# Mutating a minibinder against 2-hydroxychromene-2-carboxylate isomerase

The target is 2-hydroxychromene-2-carboxylate isomerase from Hyphomicrobiales, or possibly one domain of it. Its binding site spans helices and loops that mix nonpolar and charged side chains.

Target sequence: MDIDNSVDYYCWLMSDWAYLGGVRFRQIAARHGLAVNVIPMRMQEVYKESGGILLDDRSWQRRDYRIHELKRWSARLGVPVNIEPKFFPTDVDMASCMVIAAQRAGLAVLDLCEAMMRAMWVADLDLADPAVLVEIANSVGMDGRELLASATTDAVRSEYAGNTQRALAAGVFGSPFYVYSGEKFWGQDRLDMFEEAVVRRSGRDLGRRPD

Starting 65-residue minibinder: MTEEEMIKEQMFATGFAKAMVKKGLRNIAESGDPEGFAGEREALQEELAELEEIASRLKAELAAL

The two are predicted to dock like this:
């Protein structure tokens, strides 16, 4: 079934939690042959409509708890993360459009997302800098100049502009956000439950047994 | 780690290094005294040339898999 064989991945490319979960998500999708629809969105607008609060506007208690969580998840996963990246927050609109362009071209879009987030959270690179974005795309075997040019087309910009409303209509309120067969999973710490749902629905599709 | 995964990791590292070197060159070009950094500029230009050669080789190796 097409709905049981695909997953919508709503992401904000500067999300620390999307970074921490990116490899595991790609591995789950590959393991189960899922088609991934990557949907980059403007988190500022999603928060505005869904009651979220950008990091800079949160209480010190919530910002402090986030740091505790980042450190312990980094240690548990063995995934390095710079707690204070040099270029965060930054403008990720062009990076998001490059992700859309890569997906439209049938390229390995999750590899691009992972490289972009790793560039921010590990390498202290600025995702607002087009020269940086070209090198990131090159680093995953893409033509970064061509992809950057494709990212400025009306078709890609229109898709990006529409993605925020698509996310809100789907009930998305944060990143990373995975929607599989109508079931919602918010956060990298729900990836195990996402995979359990994939396994359950695959088992249901194997046919019924008399018990 | 597979041969493909090893090549991809090297491509990541090379691409990030190229981005940092290009940023360093841009910072020198935009400084108030770019000639005061001429030695650093030359070193960065040499490093960039080496990284570009490595990137070309890794891309060819990946394509040959």
């Amino acid at each position: 079934m097409d709905i049981d064989n695909s997953v919508d991945y709503y992401c904000w490319l500067m999300s620390d939690w999307a970074y921490l979960g990116g490899v595991r998500f790609r591995q789950i999708a590959a393991r189960h042959g899922l088609a991934v629809n990557v949907i980059p969105m403007r988190m500022q607008e999603v928060y505005k409509e869904s009651g979220g609060i950008l990091l800079d506007d949160r209480s010190w208690q919530r910002r402090d708890y986030r740091i505790h969580e980042l450190k312990r998840w980094s240690a548990r996963l063995g995934v390095p993360v710079n707690i204070e990246p040099k270029f965060f927050p930054t403008d990720v609109d062009m990076a998001s459009c490059m992700v859309i362009a890569a997906q439209r071209a049938g390229l390995a879009v999750l590899d691009l997302c992972e490289a972009m987030m790793r560039a921010m959270w590990v390498a202290d690179l600025d995702l607002a800098d087009p020269a940086v974005l070209v090198e990131i795309a090159n680093s995953v075997g893409m033509d970064g100049r061509e992809l950057l040019a494709s990212a400025t087309t009306d078709a890609v910009r229109s898709e990006y502009a529409g993605n925020t409303q698509r996310a809100l209509a789907a009930g998305v309120f944060g990143s990373p956000f995975y929607v599989y067969s109508g079931e919602k999973f918010w956060g990298q710490d729900r990836l195990d439950m996402f995979e359990e749902a994939v396994v359950r629905r695959s088992g249901r599709d194997l046919g019924r047994r008399p018990d | 780690m597979t041969e493909e995964e090893m090549i991809k990791e090297q491509m990541f590292a090379t691409g990030f290094a190229k981005a940092m070197v290009k940023k360093g060159l841009r910072n020198i070009a935009e400084s108030g005294d770019p000639e005061g950094f001429a030695g650093e500029r030359e070193a960065l230009q040499e490093e960039l040339a080496e990284l570009e050669e490595i990137a070309s080789r890794l891309k060819a190796e990946l394509a040959a898999l």

All structures and binding outcomes here are computed predictions, and none comes from an experiment. Each binder mutant is compared with the parent sequence, meaning the best design up to that point.

## M11->Y

Is the M11->Y mutant expected to keep, gain or lose binding?

Prediction: It is likely to lose a great deal. In the binder's first helix, M11 rests against target S139. With tyrosine there, the binder has no reliable placement, perhaps because a rigid ring fits less readily than flexible methionine.

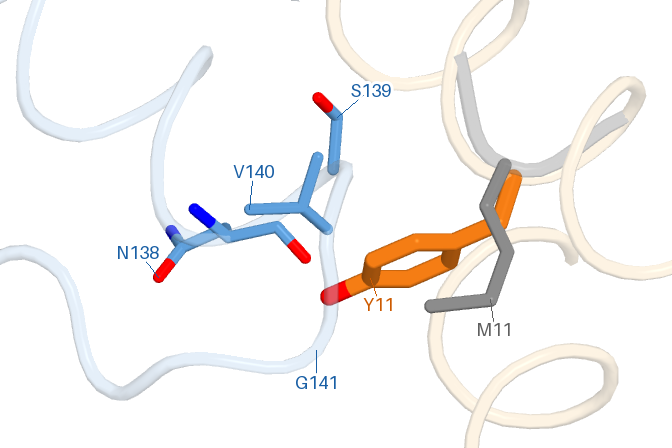
M11->Y is overlaid on the parent's pose near target N138, S139, V140 and G141, with the old side chain gray, the new one orange and target residues blue. The close-ups each come from a single predicted structure, whose polar contacts are dashed; some don't hold up in repeat predictions, and the text doesn't count them.

## K22->R

Does K22->R weaken or strengthen predicted binding?

Prediction: It weakens it. K22, in the first helix, lies against target E135 and forms a salt bridge with it. Arginine keeps the charge, yet the mutant's pose is uncertain. Its broader tip may suit this spot less well.

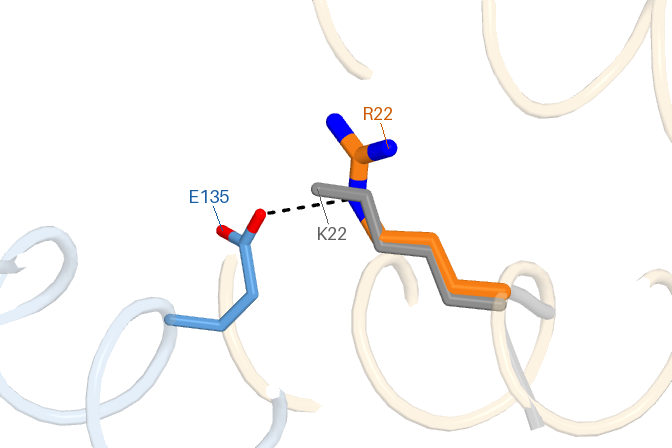
K22->R is shown with target E135.

## R26->E

Is R26->E predicted to improve on the parent sequence?

Prediction: No, it is a large step backward. R26, further along the first helix, forms a salt bridge with target D129. The mutant cannot be placed with confidence, plausibly because glutamate turns that attraction into repulsion.

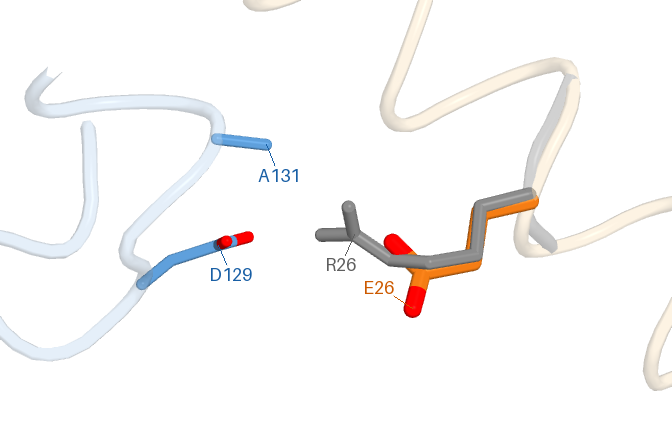
R26->E is overlaid on the parent's pose beside target D129 and A131.

## M20->P

Is this a worse binder after M20->P?

Prediction: Yes, it is expected to bind far worse. M20 only grazes target L125, but the mutant has no dependable pose. Proline lacks the backbone hydrogen needed for helical hydrogen bonding, so it probably distorts the first helix.

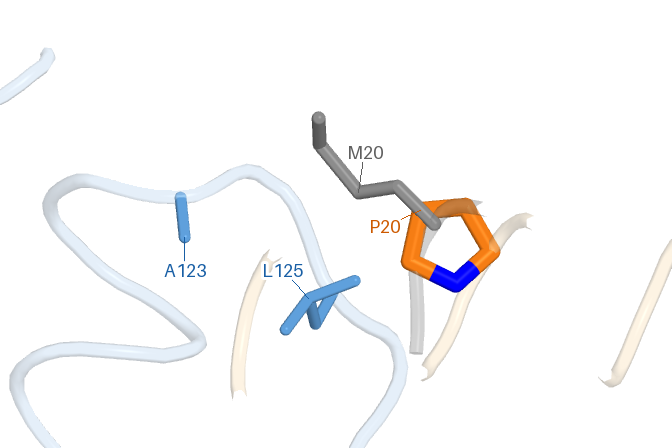
M20->P is shown with target A123 and L125.

## F16->D

Is F16->D worth synthesizing for tighter binding?

Prediction: No, computed binding is far worse. From the first helix, F16 covers target R118, A119, A123 and L125. Aspartate leaves the pose unresolved. Burying a charge on this largely nonpolar patch is likely to be costly, even with an arginine nearby.

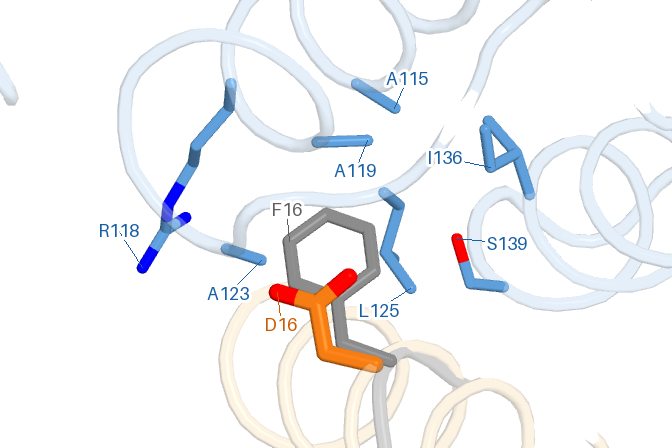
F16->D is overlaid on the parent's pose near target residues including R118, A119, A123 and L125.

## E9->W

Is the E9->W mutant predicted to bind worse than the parent sequence?

Prediction: Yes, much worse. E9, early in the first helix, makes a salt bridge with target R118. Bulky, neutral tryptophan cannot supply that pairing, which may explain why no convincing complex emerges.

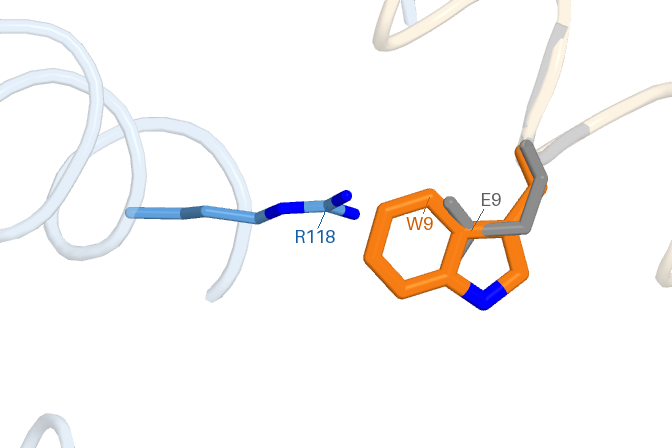
E9->W is overlaid on the parent's pose beside target R118.

## F12->Y

Should F12->Y be expected to keep, gain or lose binding?

Prediction: A large loss is likely. F12, in the first helix, nestles against target A115, R118 and V140. Tyrosine adds only a hydroxyl, yet the binder's placement becomes doubtful. That polar group may lack room or a hydrogen-bond partner.

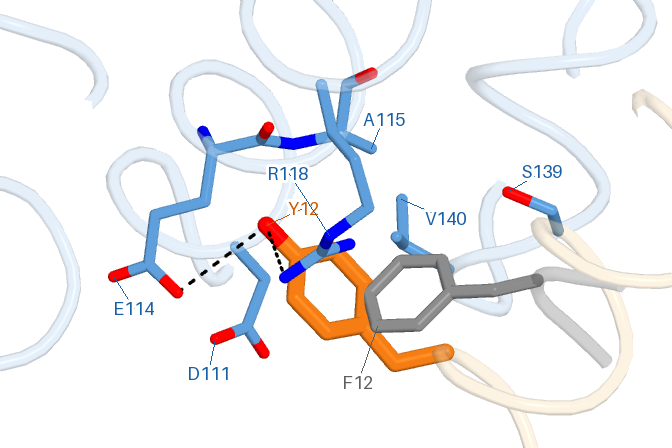
F12->Y is shown with target D111, E114, A115, R118, S139 and V140.

## K18->M

Does K18->M strengthen or weaken modelled binding?

Prediction: It weakens it sharply. K18, one helical turn from binder K22, also leans on target E135 and pairs with its charge. Methionine is similarly long but neutral and yields no trustworthy pose, suggesting that the charge matters.

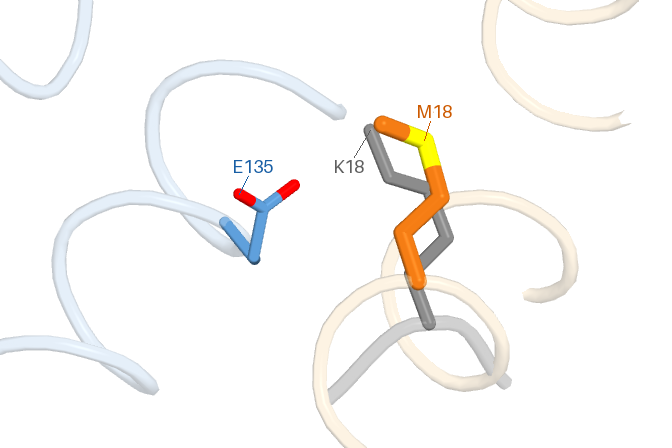
K18->M is shown with target E135.

## R26->K

Would R26->K be a predicted improvement on the parent sequence?

Prediction: No, it is a major setback. Lysine could in principle preserve the salt bridge to target D129, but the modelled complex is unreliable. Positive charge alone seems insufficient, and arginine's longer reach or forked tip may be needed.

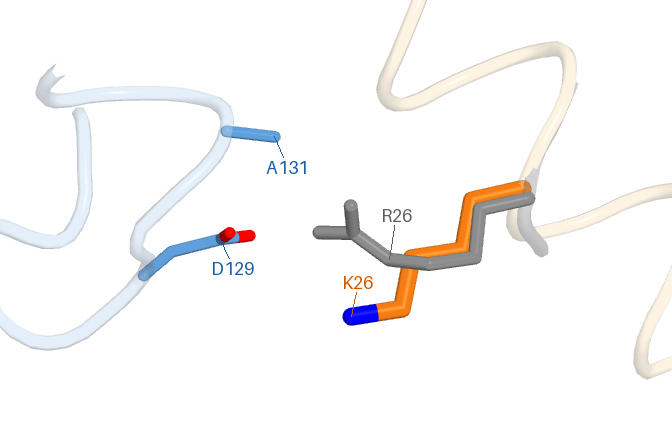
R26->K is shown with target D129 and A131.

## M20->R

Does M20->R leave the binder worse off?

Prediction: No, it is expected to bind better. Where methionine only brushes target L125, arginine makes a hydrogen bond to the backbone of target A123. This added anchor for the first helix probably explains the gain. M20->R is carried forward into the parent sequence.

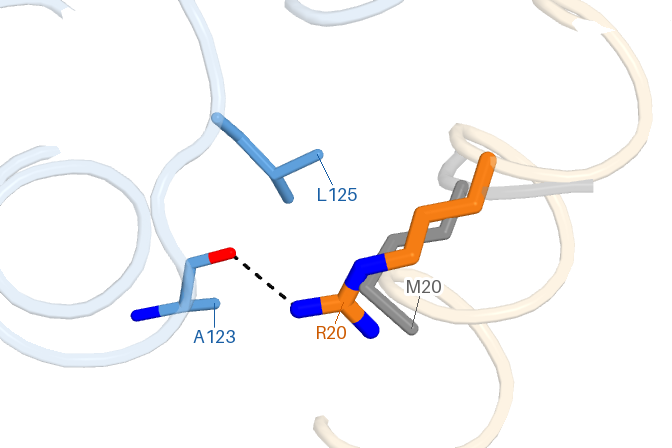
M20->R is shown with target A123 and L125.

## R26->F

If the goal is tighter binding, is R26->F worth making?

Prediction: No, modelled binding is worse. Phenylalanine gives up the salt bridge to target D129 and finds no lasting contact of its own. Binder K23 pairs with D129 instead, apparently without making up for the missing arginine.

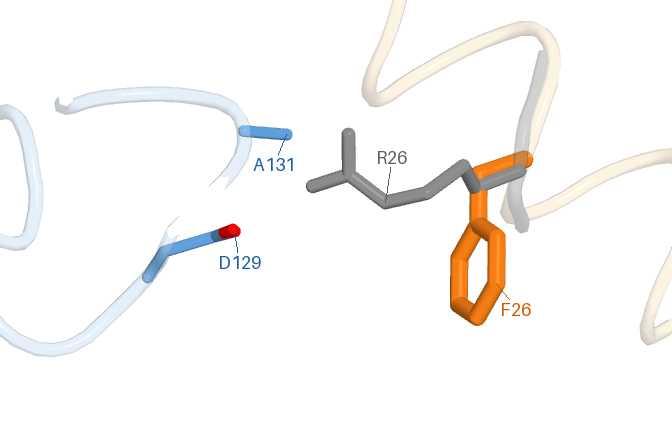
R26->F is shown with target D129 and A131.

## E9->D

Is E9->D expected to be worse at binding than the parent sequence?

Prediction: Yes, worse. Both glutamate and aspartate form the salt bridge with target R118, so the contacts alone do not explain the drop. The shorter side chain may reach its partner with poorer geometry.

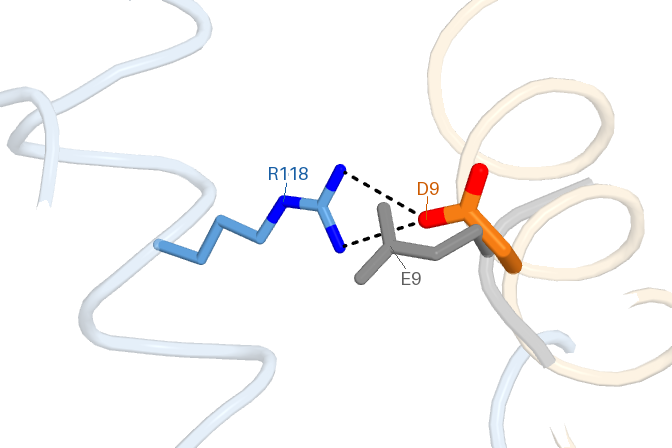
E9->D is shown with target R118.

## M11->Q

Is the M11->Q mutant predicted to gain binding, lose it or keep it?

Prediction: It is likely to lose binding. In this parent, M11 lightly touches target S139 and G141, while glutamine retains only the faint S139 contact. Together with the tyrosine result, this suggests a preference for a flexible, nonpolar side chain.

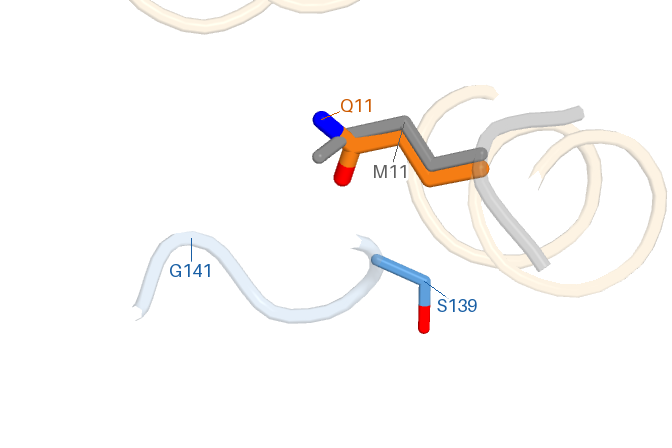
M11->Q is shown with target S139 and G141.

## K23->I

Is computed binding weaker or stronger with K23->I?

Prediction: Stronger. K23, in the first helix, just reaches target D129, whereas isoleucine skims both D129 and V132. A nonpolar neighbor may suit V132, though such light contacts make the explanation tentative. K23->I joins M20->R in the parent sequence.

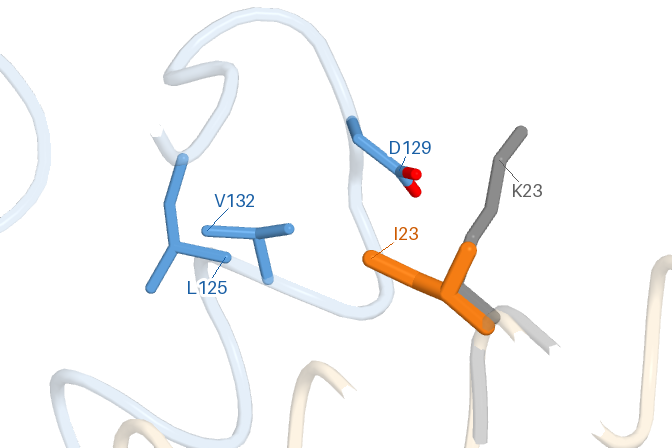
K23->I is shown with target L125, D129 and V132.

## F16->V

Is F16->V predicted to do better than the parent sequence?

Prediction: Yes, it is an improvement. Valine keeps the packing against target A123 and L125 but gives up R118 and A119, and binder F12 no longer presses on target V140. These losses do not explain the gain, although valine, unlike aspartate, keeps the position nonpolar. F16->V is carried forward too.

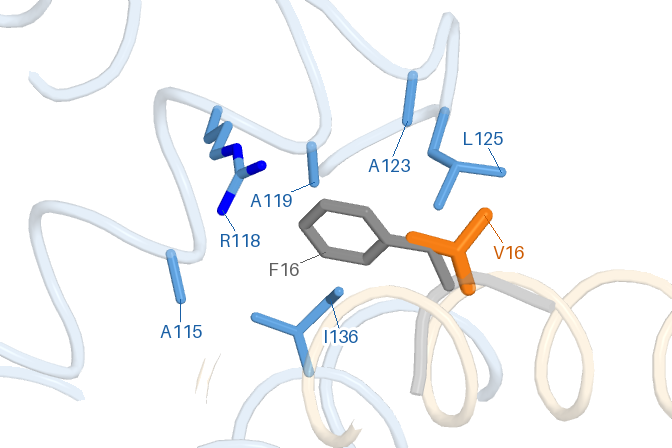
F16->V is shown with target A115, R118, A119, A123, L125 and I136.

## I23->V

Is the binder any worse after I23->V?

Prediction: No, it is expected to bind about the same. Both side chains make glancing contact with target D129, A131 and V132, so isoleucine's extra carbon appears to matter little. The parent sequence keeps I23.

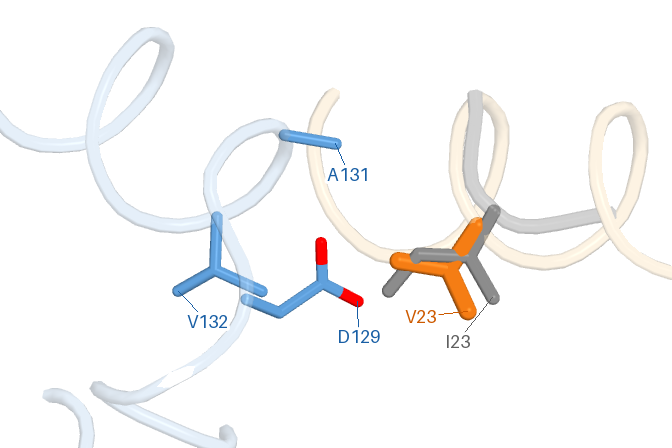
I23->V is shown with target D129, A131 and V132.

## G39->D

Does G39->D merit synthesis as a route to tighter binding?

Prediction: Probably not, as computed binding looks unchanged. Position 39 lies in the binder's second helix, where neither glycine nor aspartate makes consistent contact with the target. The parent sequence keeps G39.

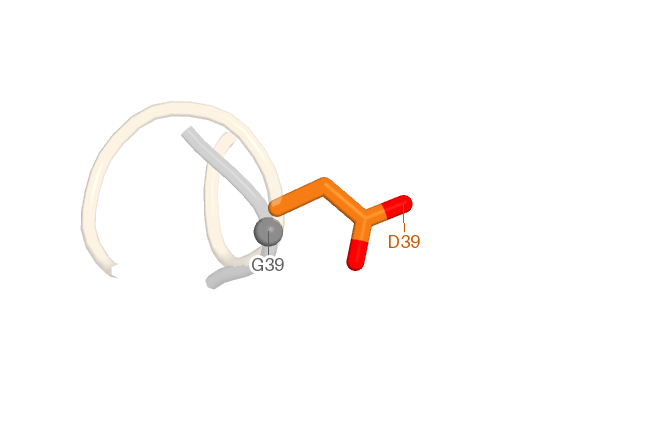
G39->D is shown with no target residue near enough to draw.

## The resulting design and what the target favors

The best design overall carries F16->V, M20->R and K23->I. It ranks far above the starting sequence, and its interface is predicted with confidence.

Final sequence: MTEEEMIKEQMFATGVAKARVKIGLRNIAESGDPEGFAGEREALQEELAELEEIASRLKAELAAL

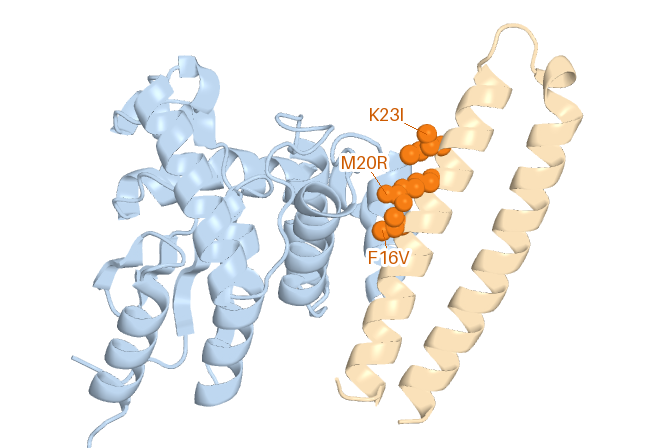
The whole final complex has the target in pale blue, the binder in pale orange and the side chains that differ from the start as orange spheres.

The predictions favor an interface carried by the binder's first helix, with nonpolar packing flanked by charge pairs. Binder F12 sits against target A115 and R118, binder V16 against target A123 and L125, and binder A19 against target V132 and E135. A compact nonpolar residue does best among those tried at position 16. At the margins, methionine is preferred at position 11, and either isoleucine or valine suits position 23.

The favored polar contacts call for particular side chains. Binder E9 pairs with target R118, binder K18 and K22 with target E135, and binder R26 with target D129, while binder R20 donates a hydrogen bond to the target backbone at A123. Even the charge-preserving mutations E9->D, K22->R and R26->K reduce predicted binding.

The predictions also argue against removing the charges at binder positions 9, 18 and 26, adding a hydroxyl at 12, placing an acid at 16 or 26, and interrupting the first helix with proline at 20.